# Side-chain swaps in a nanobody against acylphosphatase

The target is an acylphosphatase from Alphaproteobacteria.

Target sequence: MKAIDVRVTGRVQGVSFRHWTKEEAERRGLVGWVRNSRDGSVLAHFEGPKDRLDEMKSALGQGPSAASVVEVIAVCAGTVGLEKFEVR

Starting nanobody, numbered sequentially along the chain: QVQLAETGGGLVQPGGARTLSCAASESIFSFDVMGWYRQAPGKPRELVAEISSDGDTYYGDSLKGRFTISRDNAANTVNLQMNNLAPEDTALYYCNAERERGPFIPYYWGQGTQVTVSS

Backbone model:
């Protein structure tokens, strides 16, 4: 079990990005959360196996069809021990 | 060094109410998000409620109707009002705070306060 914190920049708010992120995380068995940041980016925390986290980072680089992703910045994070993935 | 201190735990009867308070060593507005998590023995830690610096609130799916998060600016606390408590609410309740620092989102945790609902 590993964790990452992620910031996604671009046209990523108001385009169902958080809902899409939840679905993609759950498809991969990841837990965590996703939130809109006040600076226009999307912030997220993911916990799960490293290979699933790597897949999730790649998926965030594409985003949903309505989004235009500029950058995905991921850093190692500590696990909280969450049970589910939430849109916050 | 950020310090969070929870108070208000203890033993409560089923159907009862209780308010938890989280005092912070800095202004509660210096954090982007503050909130409450809980962890029952043998269970994952789960979000109960959180409140942003703008006042927006979020509640965990199973807990929305009975619990209310709020700020007390004069006391510099974030409070959790818990109503109609049941044995399944027995847990260690943690105050949590987040501060956005570039791509890094450090979490700050209190030591927790135990709420025990008698069966």
């Amino acid at each position: 079990m590993k964790a990452i914190d992620v910031r996604v920049t671009g046209r990523v708010q108001g385009v169902s990005f958080r809902h899409w992120t939840k679905e993609e995380a759950e498809r991969r068995g990841l837990v965590g959360w996703v939130r809109n940041s006040r600076d226009g980016s999307v912030l997220a925390h993911f916990e799960g196996p490293k290979d699933r986290l790597d897949e999730m980072k790649s998926a965030l680089g594409q985003g949903p069809s309505a989004a235009s992703v500029v950058e995905v910045i991921a850093v190692c994070a500590g696990t909280v021990g969450l049970e589910k993935f939430e849109v916050r | 060094q950020v310090q969070l201190a929870e108070t208000g735990g203890g033993l409560v009867q089923p159907g009862g109410a209780r308010t938890l308070s989280c005092a912070a060593s800095e202004s509660i507005f210096s954090f982007d998000v503050m909130g409450w998590y809980r962890q029952a023995p043998g269970k994952p830690r789960e979000l109960v409620a959180e409140i942003s610096s703008d006042g927006d609130t979020y509640y965990g799916d199973s807990l929305k109707g009975r619990f209310t998060i709020s700020r007390d600016n004069a006391a510099n606390t974030v409070n959790l009002q818990m109503n109609n408590l049941a044995p399944e609410d027995t847990a260690l309740y943690y105050c949590n705070a987040e501060r956005e620092r570039g791509p890094f989102i450090p979490y700050y945790w209190g030591q927790g306060t135990q709420v025990t609902v008698s069966s």

Every structure here is modelled, and every verdict on binding is a prediction drawn from the modelled interface rather than a measurement.

## CDR2, CDR3 and the target's arginines

The first variant, Y58H+E98I, is a poorer predicted binder than the starting design, which remains the template for further swaps. In CDR2, Y58 hydrogen-bonds to target E86 and lies against E86, V87 and R88, whereas histidine keeps only the R88 contact. In CDR3, E98 forms a salt bridge with target R35, while isoleucine merely grazes W33 and R35. Either loss could explain the result.

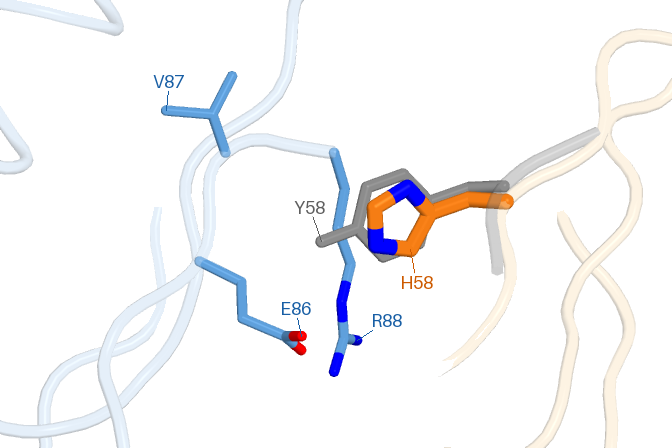
Y58H beside target E86, V87 and R88, with the old side chain gray, the new one orange and target residues blue. In every panel, a dashed line is a polar contact in that particular model; a bond that most other predictions lack is treated as absent in the text.

E50Q+E98W is expected to hurt greatly. Both binder glutamates pair with target R35, and E50 also pairs with target R88. The variant has no reliably modelled position on the target, so its new contacts are unknown, but removing two acidic partners of R35 is a plausible cause.

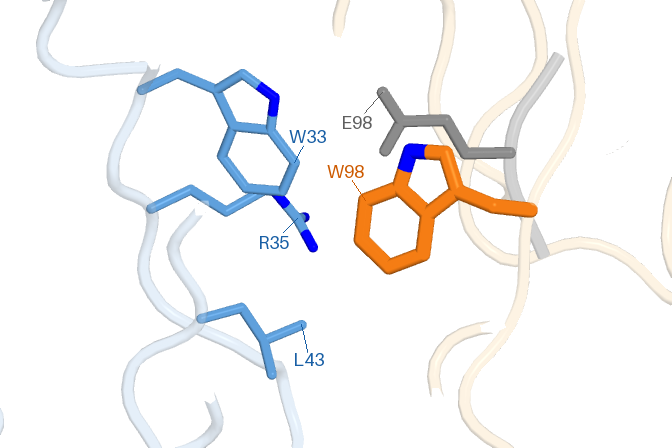
E98W beside target W33, R35 and L43.

S53Y+D54N+F104Y gives a far poorer predicted binder. In the template, S53 hydrogen-bonds to target R38, D54 forms a salt bridge with it, and F104 rests on target V75. The swaps add bulk and remove charge near the arginine, and add a hydroxyl to a nonpolar ring. Without a dependable model of the complex, their effects cannot be separated.

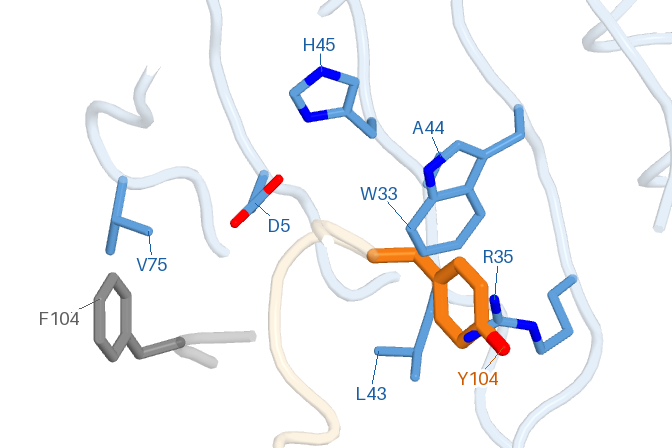
F104Y, overlaid on the template's pose, near target W33, L43, H45 and V75.

## The tyrosines at binder positions 58 and 107

Y58F+E98R+Y107K is expected to hurt severely. Phenylalanine lacks the hydroxyl of Y58, the hydrogen-bonding partner of target E86, and lysine replaces a ring that covers target W33 and V80. The variant's placement is uncertain, though arginine at binder position 98 would probably repel target R35.

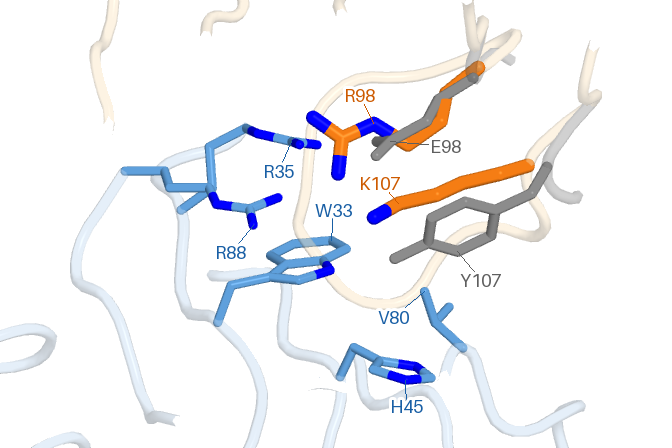
Y107K and E98R, overlaid on the template's pose, near target W33, R35, V80 and R88.

With D54N+Y58W, the nanobody is a much poorer predicted binder. Asparagine gives up the charge that pairs with target R38, and tryptophan may fit the target's E86 to R88 stretch less well than tyrosine. No trustworthy arrangement emerges to test either idea.

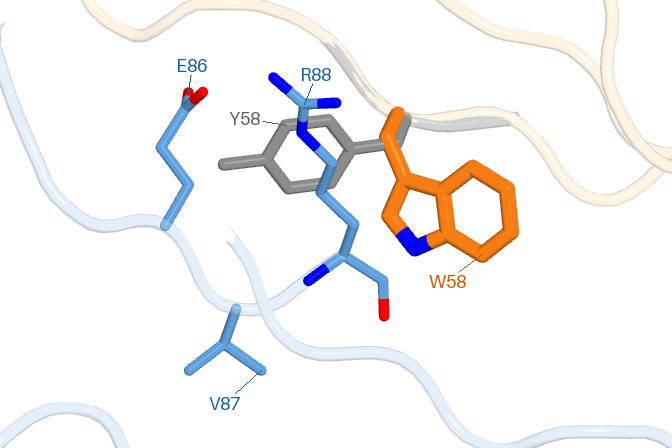
Y58W, overlaid on the template's pose, beside target E86, V87 and R88.

V33D+Y58W is also expected to hurt greatly. In CDR1, V33 lies against target R35. Aspartate could in principle pair with that arginine, but it might also crowd negative charge near binder E50 and E98. The complex is unresolved, and the accompanying tryptophan prevents a verdict on aspartate alone.

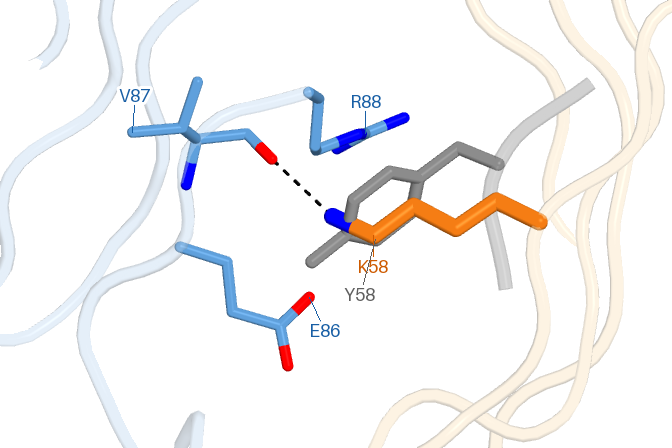
Y58K, from the variant described next, beside target E86, V87 and R88.

Y58K+Y107M is a far poorer predicted binder. Flexible chains replace both rings, one lying along target E86 to R88 and the other over target W33 and V80. No settled binding mode appears, perhaps because both broad packing surfaces are gone.

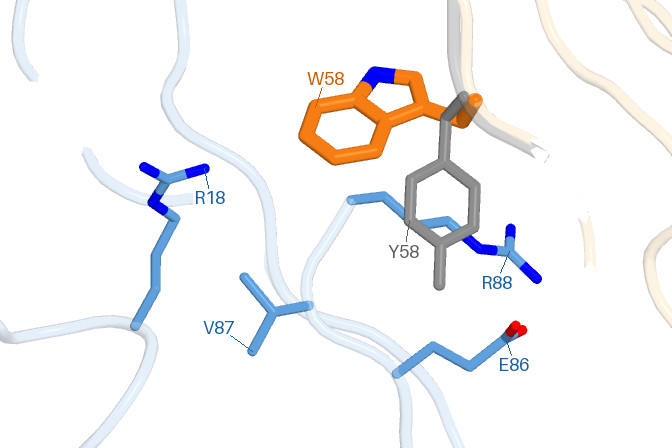
Y58W from V33D+Y58W, overlaid on the template's pose, near target R18, E86, V87 and R88.

D54K+Y107G is expected to hurt badly. Lysine puts a positive charge where D54 pairs with target R38, and glycine removes the side chain covering target W33 and V80. Repulsion and lost packing are reasonable inferences, although the variant cannot be placed with confidence.

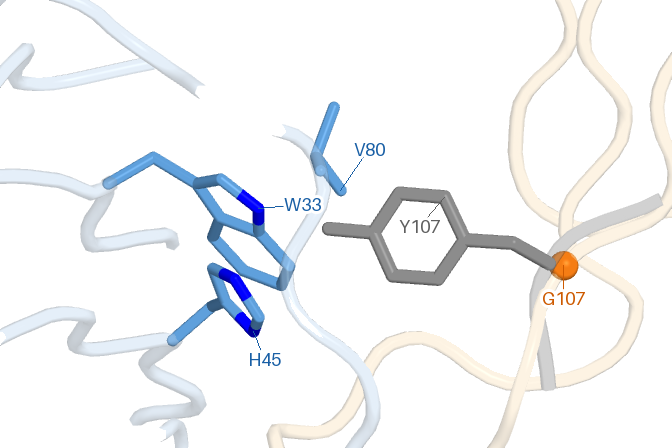
Y107G from D54K+Y107G, overlaid on the template's pose, near target W33, H45 and V80.

D54R+Y107G likewise yields a much poorer predicted binder, with no dependable pose. Arginine, like lysine, reverses the charge facing target R38. Because both variants carry glycine at position 107, neither reveals the cost of that reversal alone.

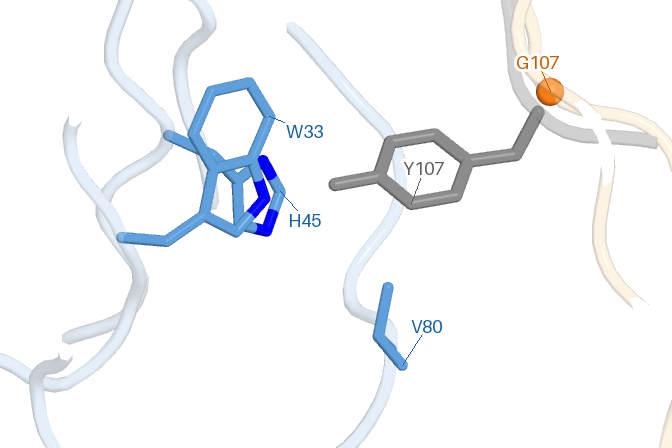
Y107G from D54R+Y107G, overlaid on the template's pose, near target W33, H45 and V80.

Y58P+Y107N is expected to hurt greatly, so the starting design is still the template. Proline may distort the binder strand facing target E86 to R88, and asparagine offers target W33 and V80 little nonpolar surface. The model is too uncertain to confirm either effect.

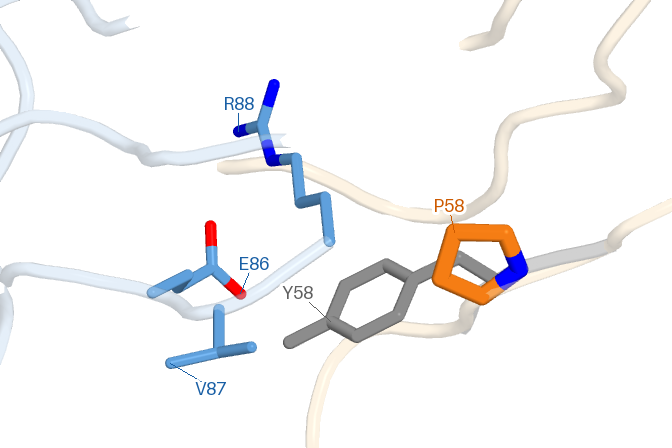
Y58P, overlaid on the template's pose, beside target E86, V87 and R88.

## CDR3 against the target's strands

E98M+F104R is a better predicted binder and becomes the template. Methionine trades the salt bridge with target R35 for packing against W33 and R35; its flexible chain may reach a surface that branched isoleucine only brushed. R104 makes faint contact with target V75 and C76, and binder P103 loosens from target I73 and V75. Elsewhere, binder R45 gains contact with target V80, and binder E100 gains a backbone hydrogen bond to target R7. Neither swap can take sole credit.

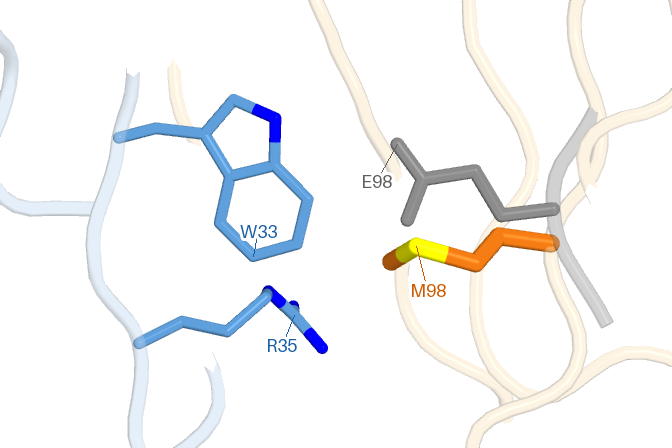
E98M beside target W33 and R35.

S53R+R104F+Y107R is expected to help, and all three swaps are carried forward. In the template, Y107 hydrogen-bonds to target D5 and lies against D5 and W33. Arginine instead forms a salt bridge with D5 and a hydrogen bond to target H45, suggesting that its long reach and multiple donors suit this polar pair. The restored F104 again rests on target V75. Against these gains, R53 exchanges a hydrogen bond to target R38 for a nearby like charge, and binder E50 loses its bridge to target R35, so not every change need be beneficial.

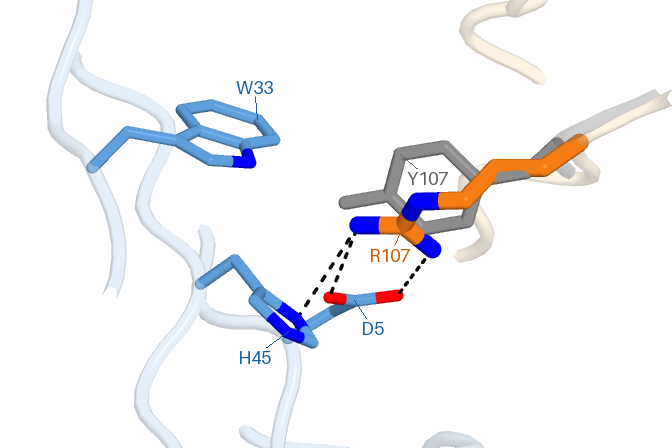
Y107R beside target D5, W33 and H45.

G102S+P103E makes a far poorer predicted binder than this new template. The backbone of G102 hydrogen-bonds to target R7, while P103 only skims target R7, I73 and V75. No reliable complex emerges. Glycine and proline often shape turns, so the cost may lie in the loop's conformation.

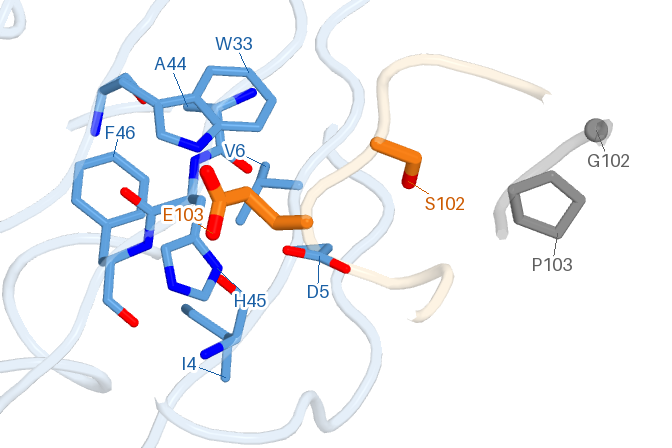
P103E and G102S, overlaid on the template's pose, near target D5, V6, W33 and H45.

## Around target R35 and L43

E50L+E100Q is expected to hurt severely. In the template, E50 pairs with target R88, and E100 pairs with target R35 while hydrogen-bonding to S37 and touching L43. Neutralizing both acids probably leaves these arginines poorly compensated, though the variant's own contacts are unresolved.

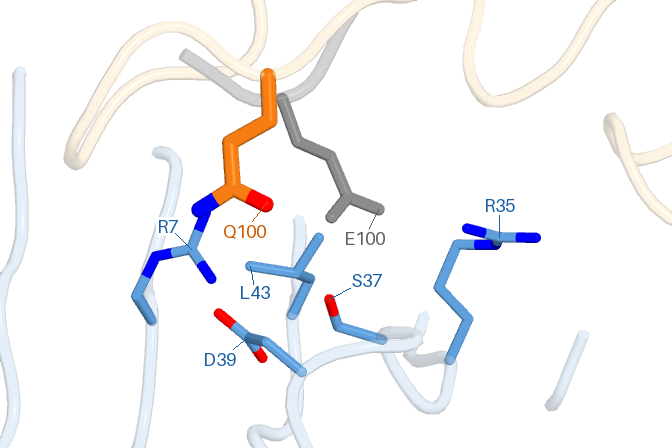
E100Q, overlaid on the template's pose, near target R7, R35, S37 and L43.

V33T+D54N+E100S is a much poorer predicted binder, with no settled placement. Binder V33 now hardly reaches target R35, so the lost charges are likelier causes. Asparagine cannot form a salt bridge with target R38, and serine lacks both the charge and the reach that E100 offers target R35, S37 and L43.

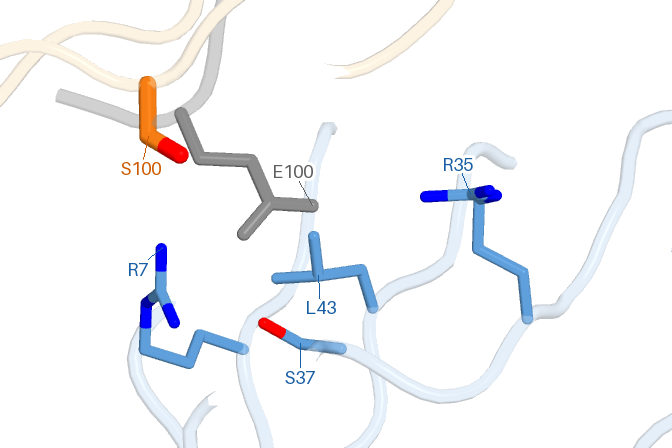
E100S, overlaid on the template's pose, near target R7, R35, S37 and L43.

E50K+F104L+I105L is expected to hurt greatly. Lysine reverses the charge facing target R88, while the leucines reshape side chains resting on target V75, D5 and L43. The reversal is the most drastic chemistry, but the uncertain model cannot assign blame.

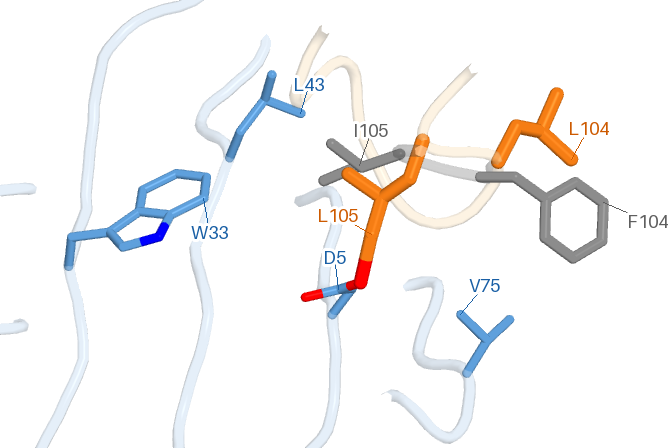
I105L and F104L near target D5, W33, L43 and V75.

M98E+R101L is a better predicted binder and becomes the template. Glutamate gives up methionine's packing and restores the salt bridge with target R35, which binder E50 also regains. Binder P103 settles against target R7 and V75, although I105 leaves target L43. Neither arginine nor leucine at binder position 101 touches the target steadily, so contacts do not explain any contribution from that swap. Since both directions of the exchange at position 98 accompany gains, its preference may depend on the surrounding sequence.

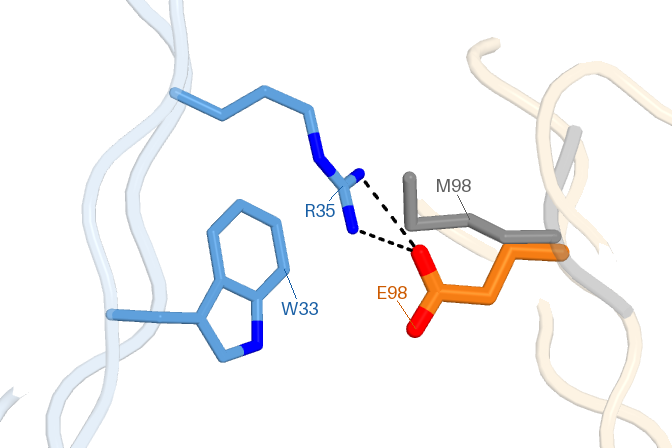
M98E beside target W33 and R35.

## The interface as a whole

This last template is the best design, a far better predicted binder than the start, with a confidently modelled interface. Its net swaps are S53R+R101L+Y107R.

Final sequence: QVQLAETGGGLVQPGGARTLSCAASESIFSFDVMGWYRQAPGKPRELVAEISRDGDTYYGDSLKGRFTISRDNAANTVNLQMNNLAPEDTALYYCNAERELGPFIPRYWGQGTQVTVSS

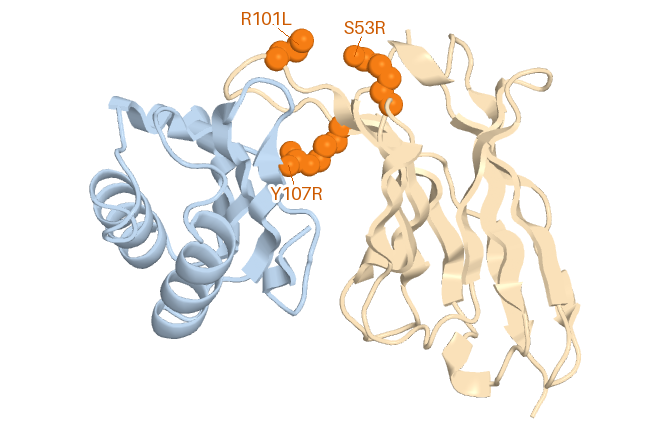
The final complex, with the target pale blue, the binder pale orange and side chains that differ from the start as orange spheres.

The predictions favor acidic side chains facing the target's basic residues: binder E50, E98 and E100 around target R35, E50 also at R88, D61 at K84, and an aspartate at R38, supplied at first by D54 and in the final model by D32. Methionine is a workable alternative at position 98. They also favor binder Y58 along target E86 and R88, R107 at target D5 and H45, and the G102–P103 turn followed by nonpolar F104 and I105 near target V75 and W33. Framework residues Y37, P44, R45, L47 and W109, never swapped, hold the target's V80 to R88 segment.

The predictions disfavor removing or reversing the charges at binder positions 50, 54 and 100, replacing Y58, shortening the side chain at 107, and altering the glycine–proline turn. Every variant combines swaps, so each of these single-position preferences remains an inference.